Side-chain swaps in a minibinder against a HIT domain-containing protein

The target is a HIT domain-containing protein from Bacteroidota.

Target sequence: MACPFCDKRVQDGFLSSENFVAIYNIAPVLPGHSLIIPKKHVESLFDFTDAEVAEFMVLGRKVAFLLTKALNTDAFDWAIQEKEAAGQSVPHVHMHVVPRKVGDLPNPGDWYQELEKSEVHIDSANRKKLNPEEMNSIVTMLRKKAAELNL

Starting binder sequence: SKEEKYAKRFEKFLKKMLKKAEEEEGEHKEDNENVLFLLKLSFTQYKRKGGKMLNLLKYLYINVKKALKEDNEYIKEVLKFLEEMIKEAEADQ

A model of the two together, with the target as the first chain:
């Protein structure tokens, strides 16, 4: 399996539940851009049980809370792109969680265009990625903040 | 280049402020860590995507100022640094 989201090193994230994990995006469109993924290889939201859908959304809300507290904002966007026609470039369910601040982009809706650009380049040599040191630093700080918030 | 000069100065400041945040044990610890996190994430994004340091500095100034509470010398030091860099970057245009 060549799925990047199934890699256990990738799944070493900052918050988790029984079936899901929150990870920091290696190529974030805005500061704080995180992903929530199932630990198992699931390609469609329709393959979750109702309990798994509830768990997914609860973890999503916890991540949104964590990110907004850590970045001192009350605003966020989230999105699930189901299948390639909707913009999913990795066939493994992932929820984007993107904290928002006034002035982060020219228009509030521009974040989605940035997301589409990022998905087109996900495996290209032109995609600028966080290095491992930056990643570790961010994940460490998010884990600390999650512990402080009793998440 | 000018952007490389700015980036090195900003990175040096981040290292200083990381040490100061680690040393804080009082009531400001959480606020200081949150401001530091905003600085670090935003600077990392700037390095990754490119752009003008002046735009980053102005964005940070507005958002760090919202976090300022009276008697927080850490956040005042951040704001002073941002103001100084903004002045320099504007003069270089």
């Amino acid at each position: 399996m060549a799925c990047p989201f199934c890699d256990k090193r990738v799944q070493d994230g900052f918050l988790s539940s029984e079936n899901f994990v929150a990870i920091y995006n290696i190529a974030p469109v805005l500061p704080g851009h995180s992903l929530i993924i199932p630990k198992k290889h699931v390609e469609s939201l329709f393959d979750f049980t109702d309990a798994e859908v509830a768990e997914f959304m609860v973890l999503g809300r916890k991540v949104a809370f964590l990110l907004t507290k850590a970045l001192n904002t009350d605003a966020f966007d989230w999105a699930i792109q189901e299948k390639e026609a909707a913009g999913q470039s990795v066939p493994h369910v992932h929820m984007h969680v993107v904290p928002r601040k006034v002035g982060d982009l020219p228009n509030p809706g521009d974040w989605y265009q940035e997301l589409e650009k990022s998905e087109v380049h996900i495996d290209s040599a032109n995609r600028k990625k966080l290095n491992p040191e930056e990643m570790n630093s961010i994940v460490t700080m998010l884990r600390k903040k999650a512990a402080e918030l009793n998440l | 280049s000018k952007e490389e000069k700015y980036a090195k100065r900003f990175e040096k400041f981040l290292k200083k402020m990381l040490k100061k945040a680690e040393e804080e044990e009082g009531e400001h610890k959480e606020d200081n860590e949150n401001v530091l996190f905003l600085l670090k994430l935003s600077f990392t994004q700037y390095k990754r995507k490119g752009g003008k340091m002046l735009n980053l500095l102005k964005y940070l100034y507005i958002n760090v100022k919202k976090a300022l509470k009276e008697d927080n010398e850490y956040i005042k030091e951040v704001l002073k640094f941002l103001e100084e860099m903004i002045k320099e970057a504007e003069a270089d245009q």

All structures described here, and all judgments that a swap strengthens, weakens or maintains binding, come from computation rather than measurement.

1. The first step makes two swaps in helix 2 of the starting binder, L41T and R48I. L41 rests against target P31, L71 and I138, while R48 lies along target A27, P28 and K128 to L130, hydrogen-bonding to the backbone of P28 and K128. Applied together, the swaps strongly favor predicted binding, and the variant becomes the reference, the best design so far and the basis for further swaps. T41 keeps P31 and I138, and I48 keeps P28 and K128 to L130 without the hydrogen bonds. Compact side chains may fit these sites better, although neither swap can be credited alone.

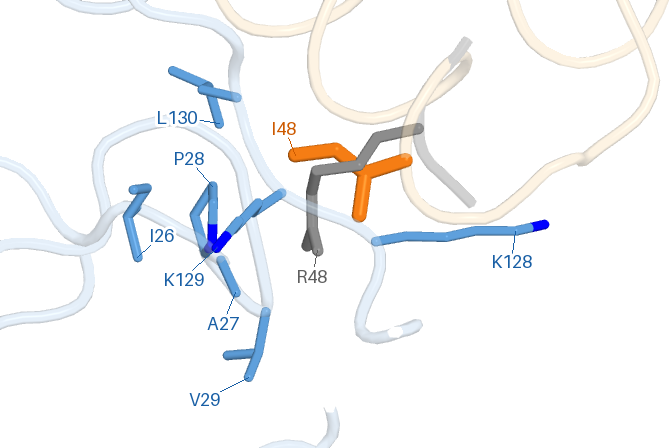
Binder swap R48I, with the old side chain in gray, the new one in orange, and target residues I26 to V29 and K128 to L130 in blue. Dashes in these pictures mark polar contacts in a single prediction; the discussion ignores those that don't recur across predictions.

2. This step combines K40H and I48T in helix 2. Binder K40 hydrogen-bonds to target S137, and I48 touches the target loops bearing P28 and K128 to L130. Predicted binding moves downward, so the reference stands. H40 keeps the hydrogen bond and lies against target S137, I138 and M141, but T48 reaches only K128. The loss of nonpolar contact at position 48 is a likely cause, though a cost from the histidine cannot be excluded.

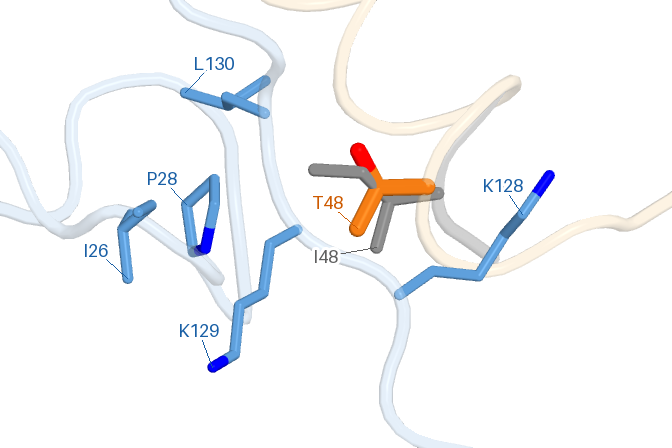
Binder swap I48T beside target I26, P28 and K128 to L130.

3. Q45V replaces a helix 2 glutamine that lies along the target loop from P28 to P31 and hydrogen-bonds to the backbone of P28. The computed call is a large gain in binding, and the swap enters the reference. V45 covers the same stretch without the hydrogen bond. Nearby, binder T44 now meets target L130, I48 reaches target A27, and K49 hydrogen-bonds to the backbone of target V29. This nonpolar loop probably suits a small hydrophobic partner, which may also let neighboring residues settle closer.

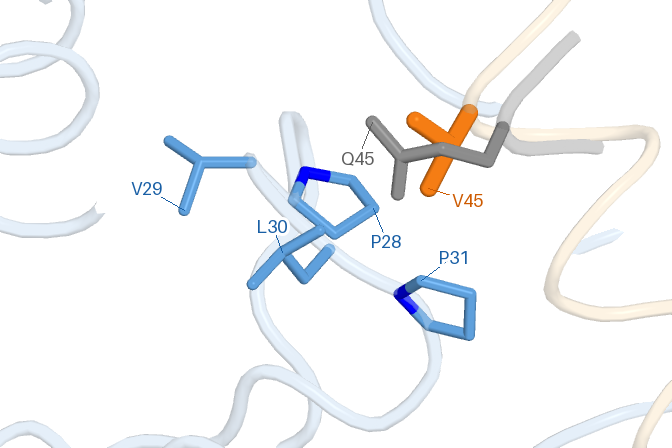
Binder swap Q45V with target P28, V29, L30 and P31.

4. I48K puts a lysine where the binder's isoleucine contacts target A27, P28 and K128 to L130. Applied to the reference, it is predicted to disfavor binding and is not kept. K48 still touches A27, P28 and K128 but loses K129 and L130. A flexible, charged chain presumably fills this space less well than a branched hydrocarbon, and it brings positive charge near the target's lysines.

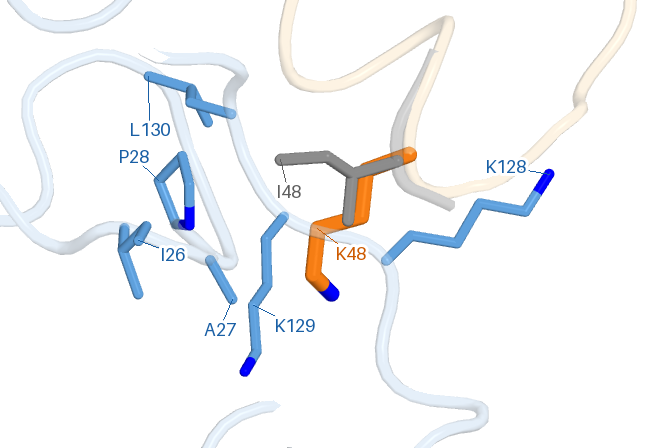
Binder swap I48K among target I26 to P28 and K128 to L130.

5. F37Q alters the helix 2 phenylalanine that sits on a hydrophobic patch formed by the target's helical residues A70, L71, I138, M141 and L142. The direction of predicted binding is sharply downward, and the reference is retained. The variant cannot be placed reliably on the target, so no contacts can be assigned to Q37. The ring probably serves as an anchor that a polar amide cannot replace.

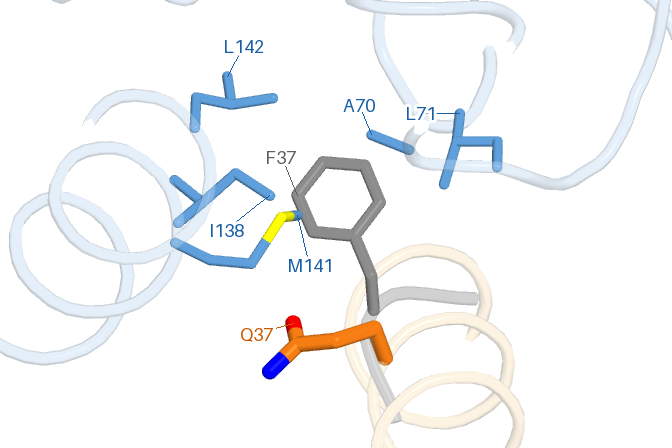
Binder swap F37Q with target A70, L71, I138, M141 and L142.

6. T41I exchanges the binder threonine touching target P31 and I138 for a larger, wholly nonpolar residue. The prediction is a loss of binding, so T41 stays. I41 keeps both contacts and adds target L71, but binder N34 loses its contact with target A70 and its hydrogen bond to the backbone of target K69. The extra bulk may shift the helix enough to disturb interactions farther along it.

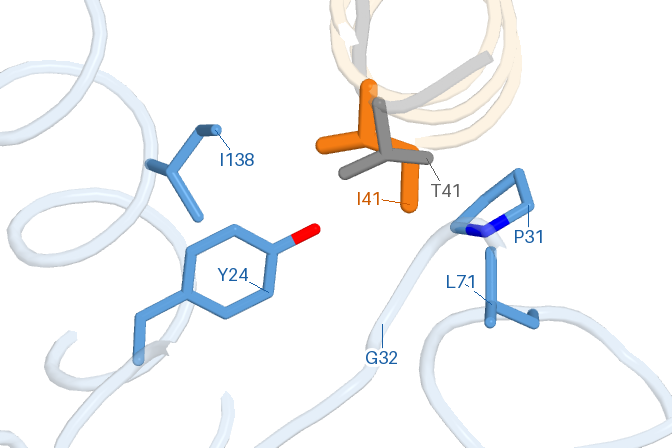
Binder swap T41I near target Y24, P31, G32, L71 and I138.

7. K87E reverses a charge in binder helix 4, at a residue with no lasting contact with the target. On the reference, the swap is roughly neutral for predicted binding and is not carried forward. E87 likewise stays clear of the target, which probably explains why its charge matters so little.

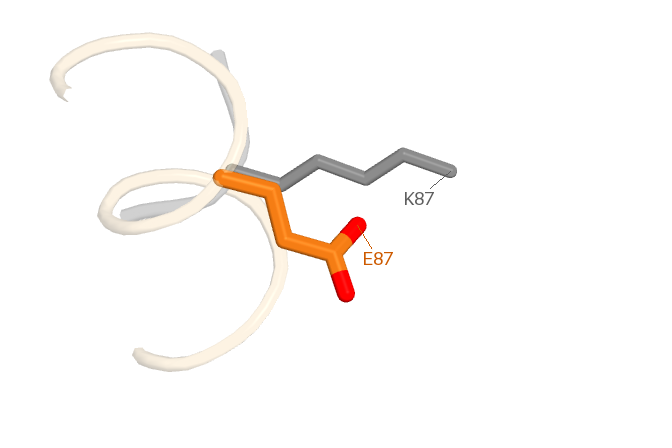
Binder swap K87E, with no target residue near enough to be drawn.

8. K29E and F37K are made together in helix 2. Binder K29 sits near the like charge of target K144, and F37 covers the hydrophobic patch around target L71 and M141. Predicted binding falls steeply, and neither swap is kept. No dependable arrangement of the complex emerges. Glutamate might be expected to ease the repulsion at position 29, so the likelier cause is a charge replacing the ring on a nonpolar surface, consistent with step 5.

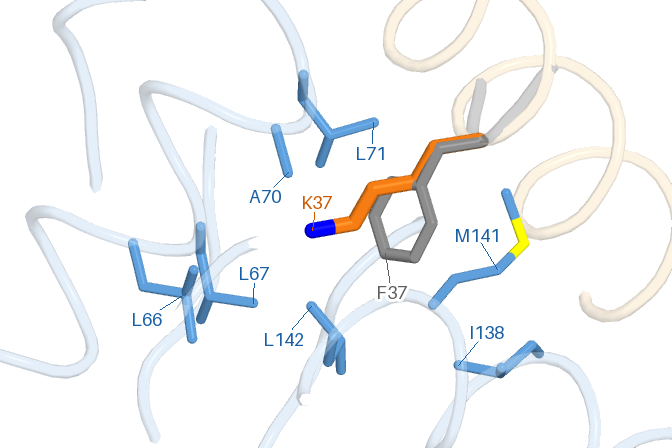
Binder swap F37K, laid onto the earlier design's pose, with target L66, L67, A70, L71, I138, M141 and L142.

9. This step pairs L36A with L38F in helix 2. Binder L36 touches target M141, and L38 lies against target L71 and K101. The computed call is a gain in binding, and both swaps join the reference. F38 has the same partners as the leucine, while A36 only grazes M141, which now meets L18 of binder helix 1. Binder K40 loses its contact with M141 and its hydrogen bond to target S137. The ring may cover its site more fully, or the alanine may make room for helix 1, but the step does not separate these effects.

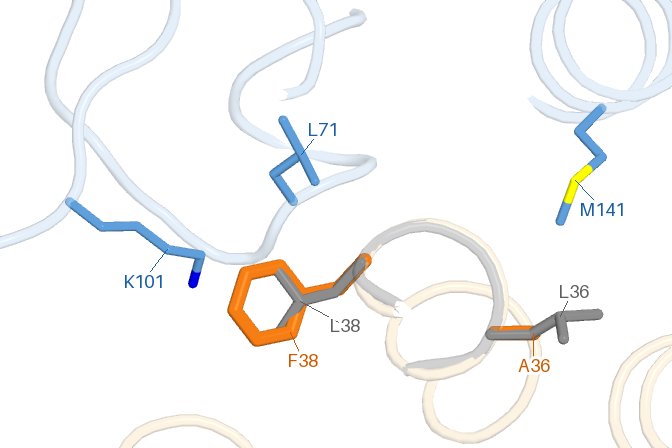
Binder swaps L38F and L36A with target L71, K101 and M141.

10. I48L is combined with N63E in helix 3. Binder I48 contacts target A27, P28 and K128 to L130, whereas N63 only brushes target K101. Applied to the reference, the pair leaves predicted binding about the same and is not adopted. L48 keeps all the isoleucine's partners, and E63 lies against K101 and forms a salt bridge with it. Leucine seems an adequate substitute, and an exposed ion pair may barely repay the water it displaces, although opposing effects could also be cancelling.

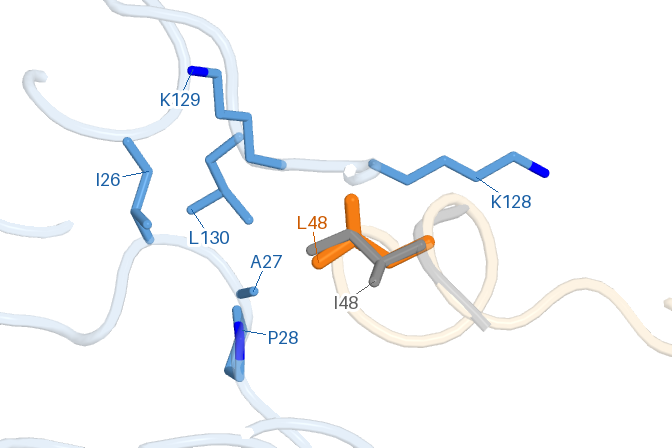
Binder swap I48L beside target I26 to P28 and K128 to L130.

11. E33L removes a helix 2 glutamate that forms a salt bridge with target K144 but also sits close to the negative charge of target E148. Predicted binding shows no clear movement either way, and the reference stands. L33 makes only glancing contact with target M141, while binder E22 takes up a salt bridge with K144. Removing an attraction and a repulsion together, with another glutamate stepping in, plausibly leaves the balance intact.

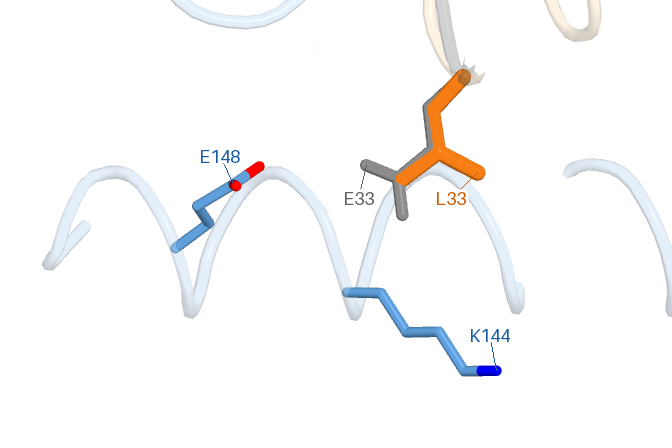
Binder swap E33L with target K144 and E148.

12. N34R and F37S change neighboring turns of helix 2. Binder N34 touches target A70 and hydrogen-bonds to target K145 and the backbone of K69, while F37 occupies the adjacent hydrophobic patch. The prediction is a large loss of binding, and both swaps are dropped. The modelled complex is too uncertain for new contacts to be read. A small polar serine probably leaves the patch uncovered, and losing the asparagine's hydrogen bonds may add to the cost.

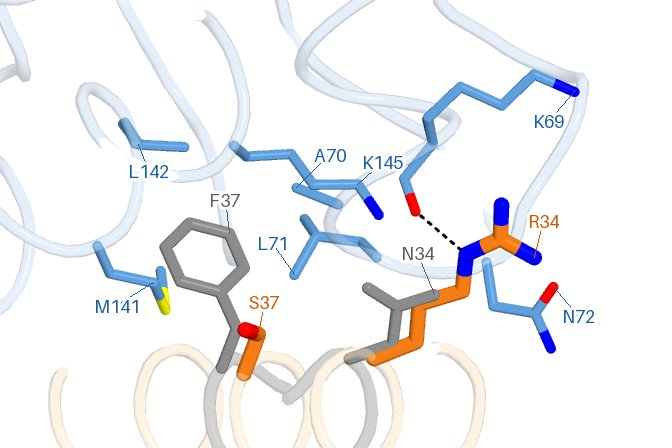
Binder swaps F37S and N34R with target K69 to N72, M141, L142 and K145.

13. S42A and K49R are made in helix 2. Binder S42 scarcely reaches target P31, whereas K49 rests on target V29, hydrogen-bonds to its backbone and forms a salt bridge with target E114. Together the swaps are about neutral for computed binding, so the reference is unchanged. A42 remains marginal, and R49 keeps the V29 contact and the salt bridge, losing the hydrogen bond but lying against E114. Either long, positive side chain appears to serve here.

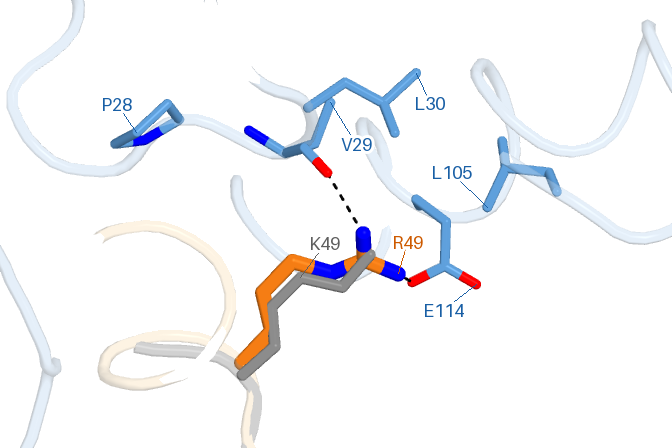
Binder swap K49R near target P28, V29, L30, L105 and E114.

14. I48W and K49F introduce adjacent aromatic residues into the binder. I48 sits between the target loops bearing P28 and L130, and K49 engages target V29 and E114. The predicted direction of binding is strongly downward, and the pair is discarded. The variant has no trustworthy placement on the target. Tryptophan may be too large for the space between the loops, and phenylalanine cannot form the lysine's salt bridge, but the share of each is unknown.

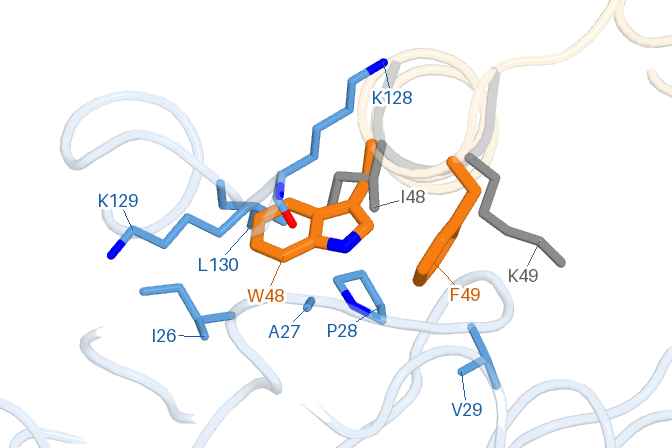
Binder swaps I48W and K49F, laid onto the earlier design's pose, with target I26 to V29 and K128 to L130.

15. F37M is paired with Y59S in helix 3. Binder F37 contacts target A70, L71, I138, M141 and L142, and Y59 rests on target loop residues G103 and D104. The computed call is a loss of binding, so neither swap is retained. M37 holds most of the patch but misses I138, and S59 makes no persistent contact. Methionine seems to preserve the interface better than the polar replacements at position 37, though reduced contact at either site could explain the decline.

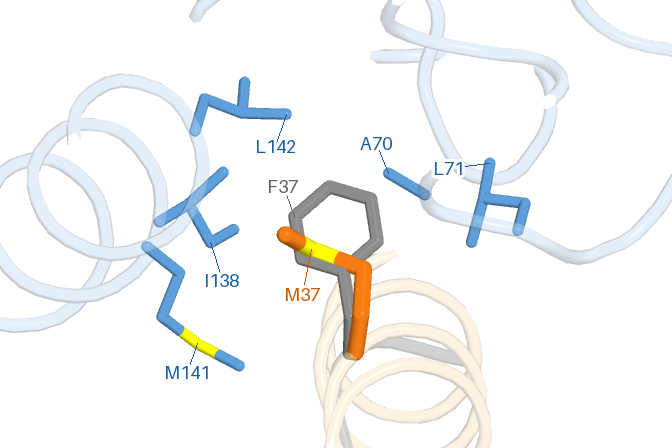
Binder swap F37M with target A70, L71, I138, M141 and L142.

16. K40M replaces a binder lysine that, in the current reference, touches target I138. Applied to that design, the swap has little effect on predicted binding and is not kept. M40 contacts target S137 as well as I138. The lysine probably contributes through its hydrocarbon stem, which methionine can mimic, so its charge appears dispensable.

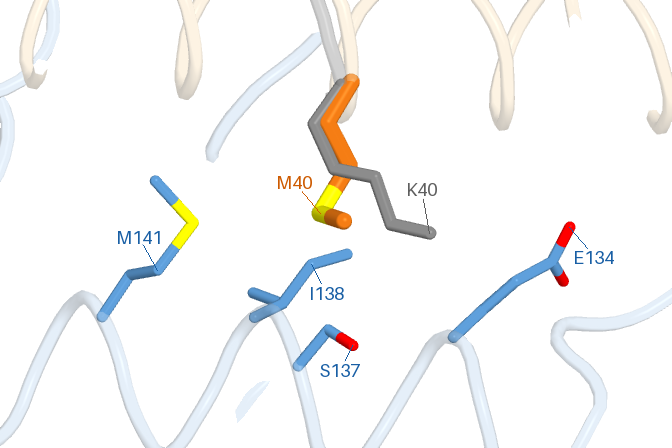
Binder swap K40M beside target E134, S137, I138 and M141.

17. T41L and K47H are made together in helix 2. Binder T41 touches target P31 and I138, and K47 forms a salt bridge with target E134. Predicted binding moves downward, and the reference stands. L41 adds target L71, as isoleucine does in step 6, while H47 gives up the salt bridge and only skims target K128. Binder T44 also loses its contact with E134. Both added bulk at position 41 and the missing ion pair may contribute.

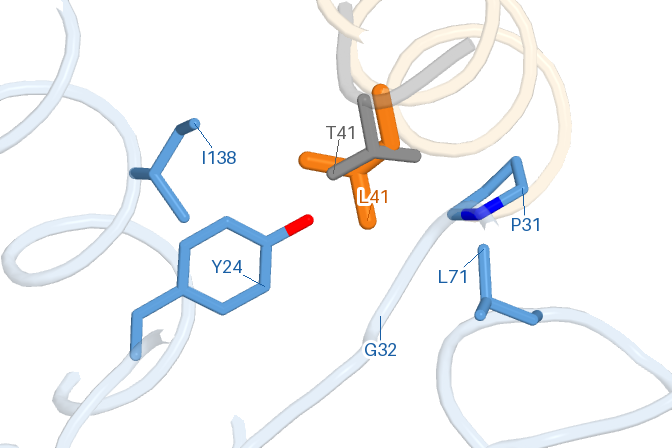
Binder swap T41L near target Y24, P31, G32, L71 and I138.

The best design overall is the reference established in step 9. It carries L36A, L38F, L41T, Q45V and R48I, has a confidently modelled interface, and is predicted to bind far better than the starting binder.

Final binder sequence: SKEEKYAKRFEKFLKKMLKKAEEEEGEHKEDNENVAFFLKTSFTVYKIKGGKMLNLLKYLYINVKKALKEDNEYIKEVLKFLEEMIKEAEADQ

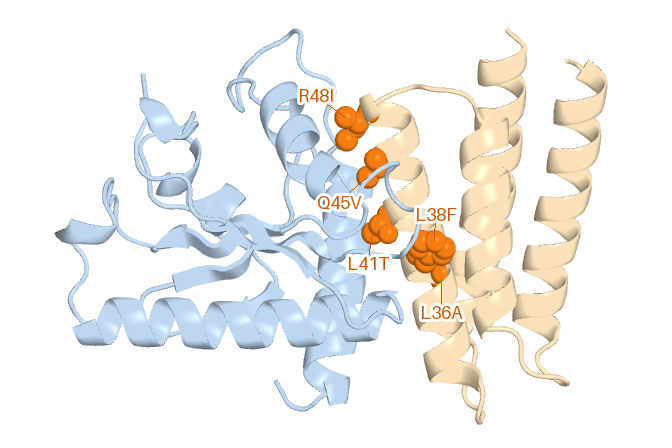
The whole final complex, with the target in pale blue, the binder in pale orange, and side chains that differ from the start as orange spheres.

The predictions favor a binder that presents a mostly nonpolar, closely fitted face of helix 2 to this target. Position 37 calls for a large hydrophobic residue, best served here by phenylalanine, on the patch around target L71 and M141. Position 41 does better with threonine than with a larger aliphatic chain, and position 45 does much better with valine than with glutamine against target P28 to P31. Position 48 suits isoleucine, or apparently leucine, spanning target P28 and L130. Alanine at position 36 and phenylalanine at position 38 are favored as a pair.

Around this core, the predictions support keeping binder N34, K47, Y59 and a positive residue at position 49 facing target E114, although each is varied only alongside another swap. Binder positions 33, 42, 63 and 87 appear tolerant of the swaps tried, as does position 40 of methionine. The changes to avoid are polar or charged residues at position 37, extra bulk at position 41, and lysine at position 48, along with, on the evidence of paired swaps, threonine at position 48 or aromatic residues at positions 48 and 49 together.